The nanobody covered a face of β-strands and adjoining loops, mixing aromatic, polar and charged side chains, on a DUF2963 domain-containing protein from Candidatus Phytoplasma solani. All structures and binding outcomes described here were predicted, and none was measured.

Target sequence: MVRPLKTINNQRRIKKMQKAKEYQTINYQSDGKTINFIEEFDPSTDKPVKTTFYQSDGTTVDYISEFDPSTRKIVKVTNFQQDGTTVDSISDFDPSTGKKVKTINYRSDGTIIDIFNF

Starting nanobody (VHH) sequence: QVQLQESGGGLVQPGGSLRLSCAASGRTGGYNSSGWFRQAPGKGREFVASIRRSGGGTDYTDSVKGRFTISRDNAKNTMYLQMNNLKPEDTATYYCARWLMYGGVVEEDDVDHWGQGTQVTVSS

Predicted complex (target, then binder):
């Protein structure tokens, strides 16, 4: 059975759609109501491919992690500034080892502050 | 290059409290999480607590939940660990650390930067 589903709820029913649909789960902060992060899954592997982490307000993006669906290793982390839309840094990882290989840091106007190679 | 400097360790009796600080200087730009690990004699470093750079996301190892509180002061670029109701098994060298969090569990090998360590000793 391939699972096309969700955080919420309808997990068992999404398989009846034309193809297994991508699904997500929502993880909450300790109050049980404020979103901490949302994981999105590849329905063919049932493994995470993207996780969006939110700031303490539960609505403003903090950072996004992206994973290689076959190796399950991290490939990219995008950190956002406090506004949740302006990129602060992007880090790339080697998909075969999961090790960080490069980070680019940005100013708020989108210009590069510096680049770290690992 | 970032440098992390711990302070606030010491000798305390069981049931006592300590507050650790980790001041950071310099910049990597490539971190979104910071926290504390500890190492008892003859053991590897183990995760204690973490806090995201944004302030809201915290996590704790089970043995310290309810007793330890991690926090940040963004203006001072300083992270804190308030340790209450200390027990002899909390005796260790405590290290602050920074990393890119991308999933649930952080391991020692995921850490990008370590502090020098500060000793906490809880006498029995």

Residues were numbered sequentially along each chain, without an antibody numbering scheme. Each design was compared with the parent sequence, the best obtained up to that point. All mutations were in the nanobody, whose three complementarity-determining regions (CDRs) each reached the target at the outset.

## Design 1

Our model estimated that p.Arg53Phe + p.Leu100Asp left binding about the same, and the parent was kept. In CDR2, Phe53 gave up the arginine's salt bridge to target Asp88 and found no stable partner. In CDR3, Leu100 had rested against target Phe93 and Lys100; the aspartate instead met target Val77, hydrogen-bonded to Asn79 and paired with Lys100. Gains and losses may have cancelled.

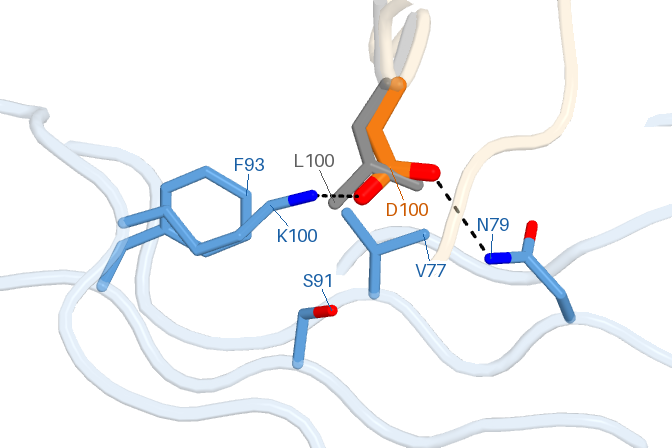
Position 100 (p.Leu100Asp) near target Val77, Asn79, Phe93 and Lys100, with the old side chain gray, the new one orange and target residues blue. Only one of the repeated predictions is pictured each time, with dashes for its possible hydrogen bonds; the text follows the consensus of the predictions, so the two can differ.

## Design 2

Relative to the parent sequence, p.Gly30His + p.Asp112Tyr weakened the predicted association. Gly30 in CDR1 had lain lightly against target residues including Ser89 and Asn105, while Asp112 in CDR3 had formed a salt bridge with target Lys100. The variant could not be placed reliably, so crowding and loss of the charge pair both remained possible causes.

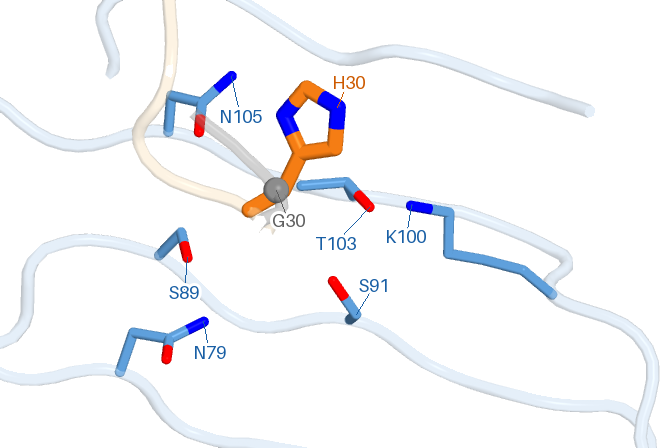
The p.Gly30His site beside target Asn79, Ser89, Lys100 and Asn105.

## Design 3

The mutation p.Gly103Asn was predicted to enhance affinity and was carried forward. This CDR3 residue only grazed the target, at Phe53 before and at Phe53 and Tyr63 afterwards. Elsewhere, nanobody Arg27 gained contact with target Phe116, and the backbones of Gly56 and Gly104 bonded to target Ser56 and Tyr63, respectively, although Asn32 and Arg52 lost contacts. The benefit may have come from resettling the loops.

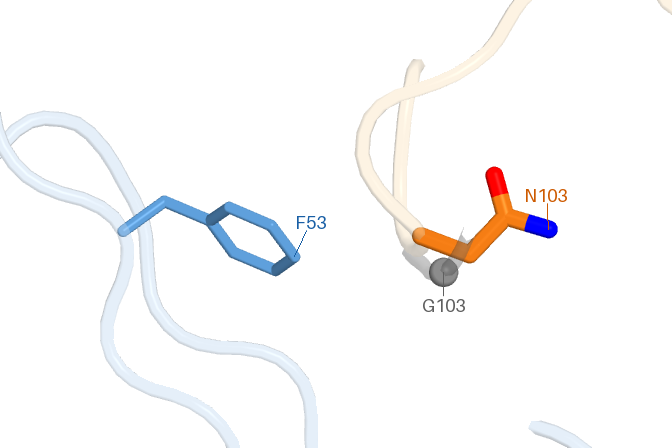
The p.Gly103Asn site beside target Phe53.

## Design 4

The computed affinity of p.Tyr31Leu + p.Gly56Gln came out far behind that of the parent. Tyr31 in CDR1 had only brushed target Asn79, whereas Gly56 in CDR2 had shared a backbone hydrogen bond with target Ser56. Glutamine may have disturbed a turn suited to glycine, but no dependable complex emerged, and neither mutation was tested alone.

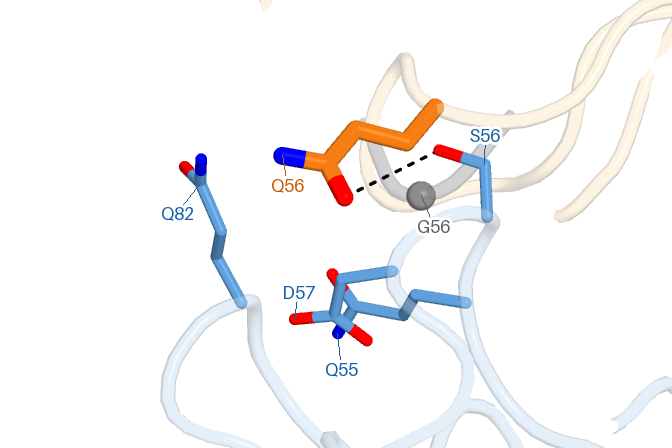
The p.Gly56Gln site near target Gln55, Ser56, Asp57 and Gln82.

## Design 5

Against the parent sequence, p.Arg52Tyr + p.Asn103Asp lost heavily on predicted affinity. The pair removed the CDR2 arginine's salt bridge to target Asp62 and put a negative charge where Asn103 had skimmed target Phe53 and Tyr63. Either change could have been costly, and the binding arrangement was too uncertain to interpret.

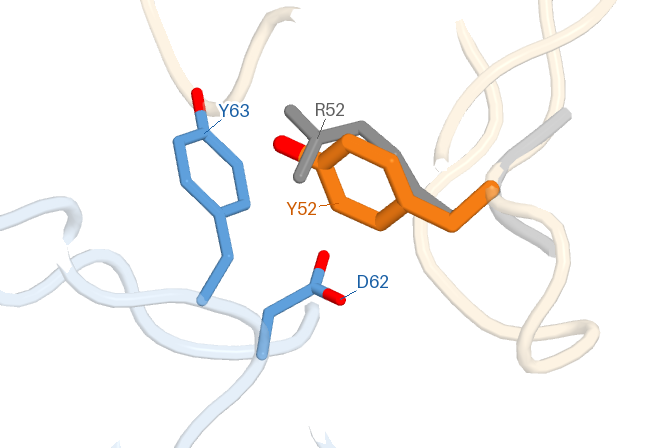
The p.Arg52Tyr site near target Asp62 and Tyr63, with the variant laid onto the earlier design's pose.

## Design 6

Our model estimated that p.Tyr102Lys diminished binding. Like tyrosine, the lysine in CDR3 kept a backbone hydrogen bond to target Ser65 and lay against Ile74; it also reached target Phe93. Burying part of a charged side chain may have carried a cost, but the contacts alone did not explain the decline.

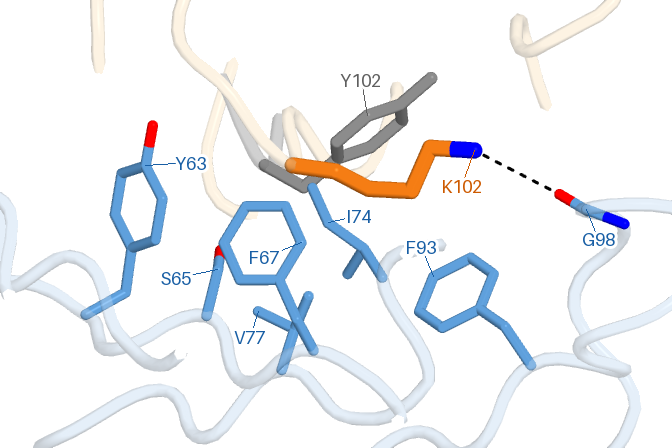
The p.Tyr102Lys site among target Ser65, Phe67, Ile74 and Phe93.

## Design 7

Relative to the parent, p.Arg52Tyr alone greatly weakened the modelled association. The ring settled against target Tyr63 but could not reproduce the salt bridge to Asp62, and the backbone bond between nanobody Gly56 and target Ser56 disappeared. This mutation was thus enough to produce a large loss like that of design 5, suggesting that the charge pair mattered.

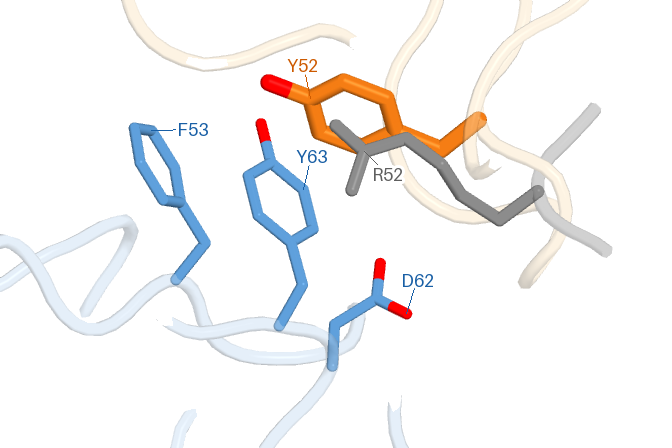
The p.Arg52Tyr site beside target Phe53, Asp62 and Tyr63.

## Design 8

The mutation p.Gly104Thr was classed as affinity-reducing in the prediction. Threonine in CDR3 contacted target Pro4, Phe37 and Phe53, but the glycine's backbone hydrogen bond to target Tyr63 was lost, as was the backbone link from Gly56 to target Ser56. A β-branched residue may have restricted a conformation that glycine allowed.

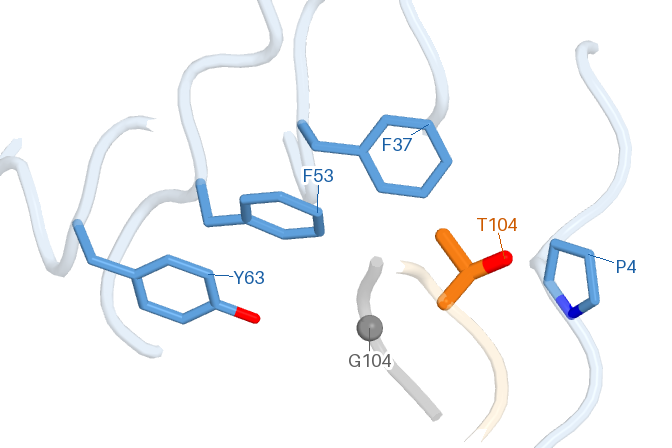
The p.Gly104Thr site near target Pro4, Phe37, Phe53 and Tyr63.

## Design 9

The expected affinity of p.Tyr102Val came out behind that of the parent. Valine preserved the backbone bond to target Ser65 and the contact with Ile74, and added target Val77. With no contact evidently lost, one tentative explanation was that so short a side chain covered this hydrophobic patch less fully.

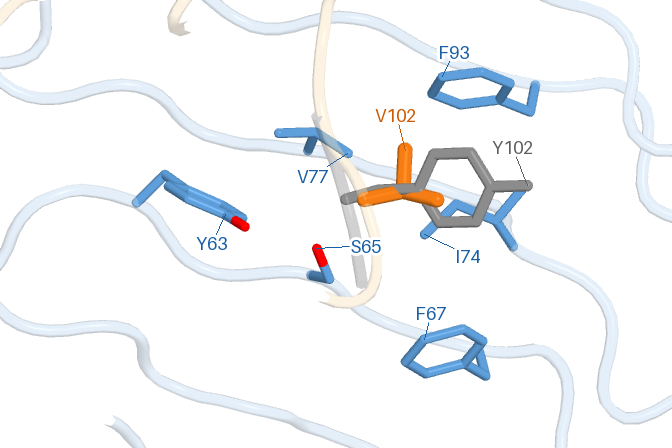
The p.Tyr102Val site near target Ser65, Ile74 and Val77.

## Design 10

Against the parent sequence, p.Gly57Arg won on computed affinity and became the new parent. Glycine in CDR2 had scarcely reached target Ser56. Arginine extended along target Gln29, Gln55 and Ser56, hydrogen-bonding to Asn36 and the backbone of Tyr54. Its length and multiple hydrogen-bond donors apparently suited this polar edge, outweighing the loss of the neighboring Gly56 backbone bond.

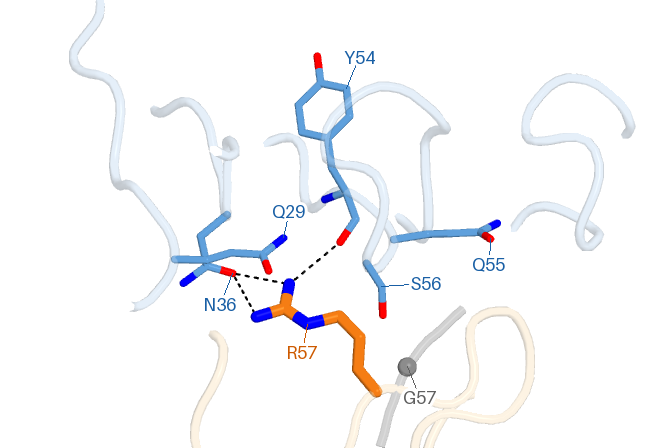
The p.Gly57Arg site among target Gln29, Asn36, Tyr54, Gln55 and Ser56.

## Design 11

Our model estimated that p.Arg57Tyr reduced binding. Tyrosine retained contact with target Gln29 and a hydrogen bond to Asn36, but relinquished target Gln55, Ser56 and the bond to the Tyr54 backbone. A rigid ring with one hydroxyl seemed less able than arginine to follow this surface.

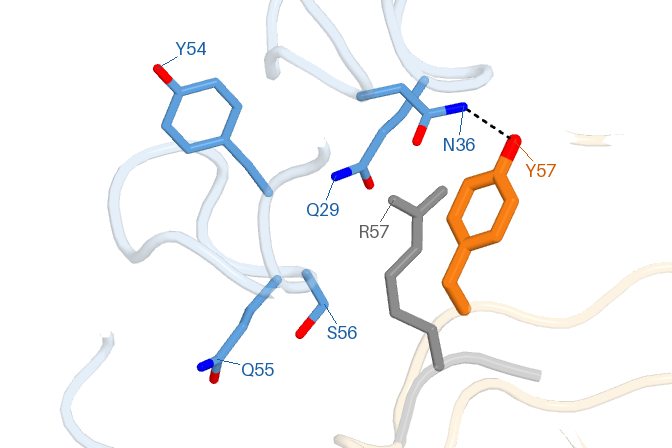
The p.Arg57Tyr site near target Gln29, Asn36, Tyr54 and Gln55.

## Design 12

Relative to the parent, p.Met101Trp sharply weakened the predicted association. Methionine in CDR3 had lain on target Tyr63; tryptophan kept that contact, added a backbone hydrogen bond there and reached target Phe53. However, nanobody Gly29 in CDR1 lost its backbone bond to target Thr103. The bulky indole may have strained the fit, though the contacts hardly accounted for so large a loss.

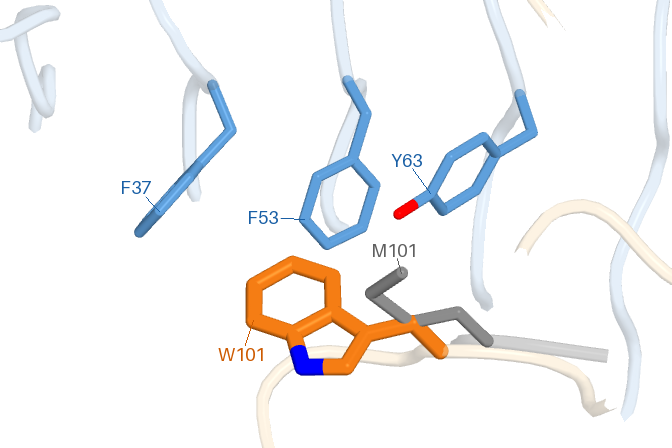
The p.Met101Trp site beside target Phe37, Phe53 and Tyr63.

## Design 13

The pair p.Tyr102Asp + p.Asn103Met was computed to be strongly affinity-reducing. Asp102 kept target Ser65 and Ile74 but lost Phe67, which Met103 now contacted. The nanobody shifted, breaking the salt bridge from Arg27 to target Asp114 and the backbone bond from Gly29 to target Thr103. A carboxylate was plausibly ill-suited to the hydrophobic patch, but the two mutations' effects could not be separated.

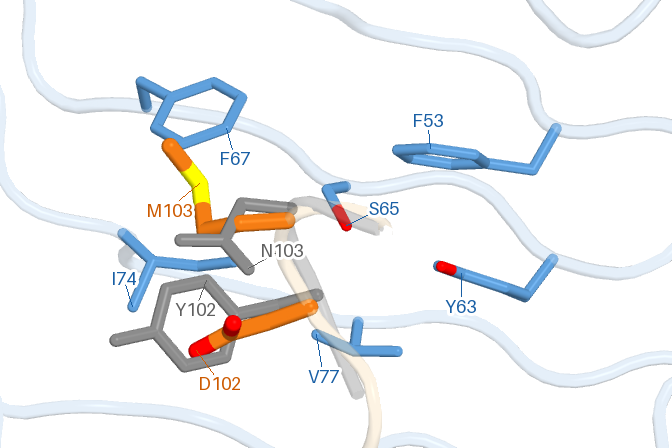
The p.Tyr102Asp + p.Asn103Met sites near target Phe53, Tyr63, Phe67 and Ile74.

## Design 14

The modelled affinity of p.Trp99Met came out ahead, and the mutation was retained. Neither residue at this CDR3 position made lasting contact with the target, so the contacts offered no explanation. An indirect effect on loop shape was possible.

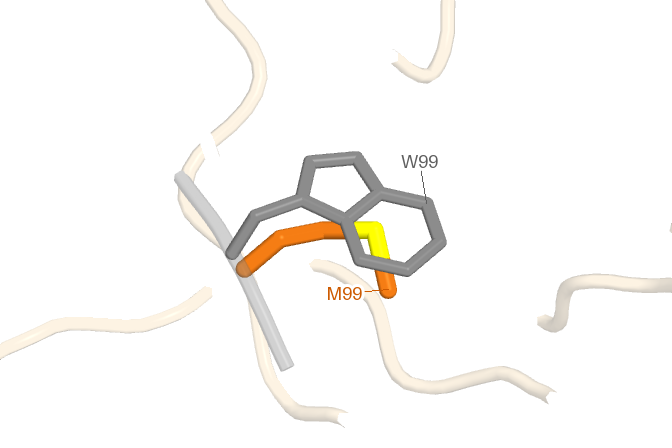
The p.Trp99Met site, with no target residue close enough to be drawn.

## Design 15

Against the parent sequence, p.Ser54Tyr roughly tied on predicted affinity and was not adopted. Serine in CDR2 had hydrogen-bonded to the backbone of target Phe80, whereas tyrosine leaned on target Gln81 and Gln82. Nanobody Arg52 also lost its bond to the target Tyr54 backbone, and Met101 its contact with target Tyr63. The new packing apparently did no more than compensate.

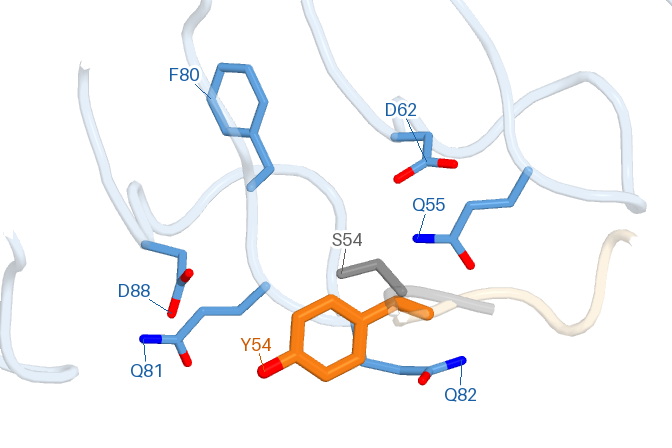
The p.Ser54Tyr site near target Phe80, Gln81 and Gln82.

## Design 16

Our model estimated that p.Tyr102Lys + p.Glu107Arg boosted binding, and both mutations were carried forward. Lys102 kept the backbone bond to target Ser65 and the contact with Ile74, exchanging target Phe67 for Phe93. Position 107, also in CDR3, had no stable target partner before or after. Lysine alone had been unfavorable in design 6, but the parent had since acquired Arg57 and Met99, so the gain could not be assigned to the charge reversal at 107.

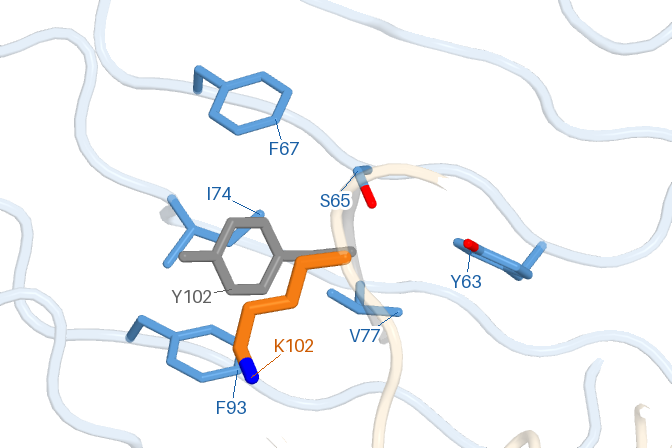
The p.Tyr102Lys site among target Ser65, Phe67, Ile74 and Phe93.

## Design 17

Relative to the parent, p.Leu100Tyr greatly weakened the computed association. Tyrosine kept the leucine's contacts with target Val77 and Phe93, reached Lys100 and hydrogen-bonded to Asn79 and Ser91. Yet nanobody Gly30, Asn32 and Ser54 lost their respective contacts with target Asn105, Tyr63 and Phe80. The larger ring may have won local interactions by displacing the other loops.

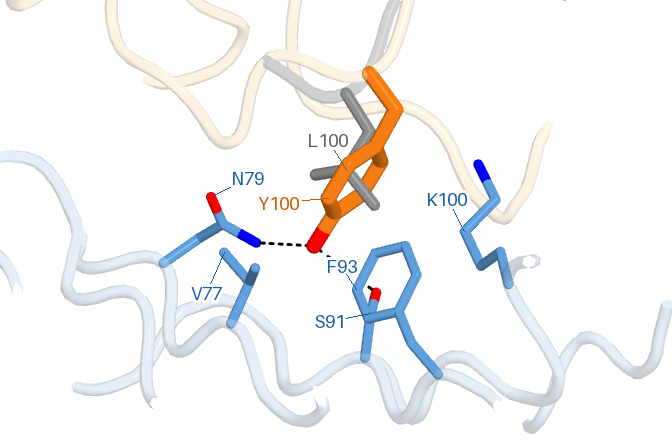
The p.Leu100Tyr site among target Val77, Asn79, Ser91, Phe93 and Lys100.

## Design 18

The mutation p.Gly29Trp was predicted to be affinity-reducing. Glycine in CDR1 had made only marginal contact with target Asn105, while tryptophan spread over target Asn105, Ile113 and Phe116. Nanobody Met101 meanwhile lost contact with target Tyr63, suggesting that peripheral bulk had disturbed the center of the interface.

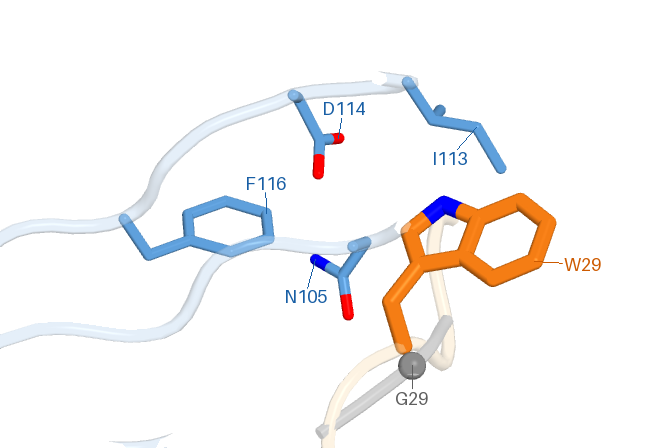
The p.Gly29Trp site near target Asn105, Ile113, Asp114 and Phe116.

## What the predictions favored

Design 16 was the best overall, carrying p.Gly57Arg + p.Trp99Met + p.Tyr102Lys + p.Gly103Asn + p.Glu107Arg. Its predicted binding was far better than that of the starting nanobody, and its interface was modelled with confidence.

Final sequence: QVQLQESGGGLVQPGGSLRLSCAASGRTGGYNSSGWFRQAPGKGREFVASIRRSGGRTDYTDSVKGRFTISRDNAKNTMYLQMNNLKPEDTATYYCARMLMKNGVVREDDVDHWGQGTQVTVSS

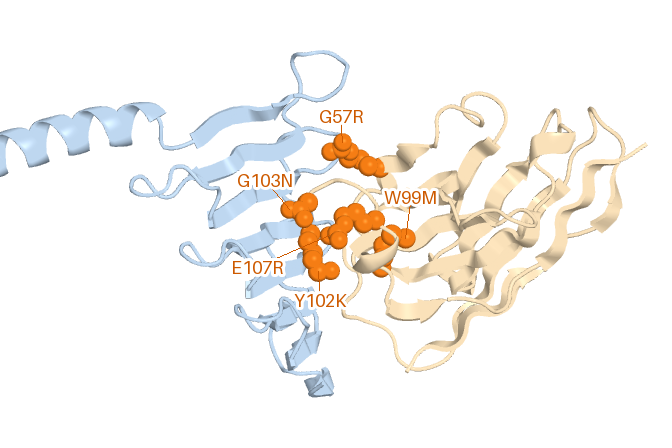
The final complex, with the target pale blue, the nanobody pale orange and side chains differing from the start as orange spheres.

The predictions favored arginines in CDR2, with Arg52 paired to target Asp62 and Arg57 bonded to target Asn36 and the Tyr54 backbone. Further salt bridges joined nanobody Arg27, Arg53 and Asp112 to target Asp114, Asp88 and Lys100, respectively, although their individual value was not isolated.

In CDR3, the preferred side chains were moderate in size: Leu100 against target Val77 and Phe93, Met101 on target Tyr63, and Gly104, whose backbone bonded to the same tyrosine. Position 102 appeared to need a long side chain over target Ile74, with lysine favored only in combination with other mutations. Asn103 and Met99 helped despite little or no direct contact.

The changes to avoid were tyrosine in place of Arg52 or Arg57, larger aromatics at nanobody positions 29, 100 and 101, and branching at 102 or 104. Such variants often added contacts yet lowered predicted affinity, suggesting that this target favored flexible side chains that let all three loops sit on it together.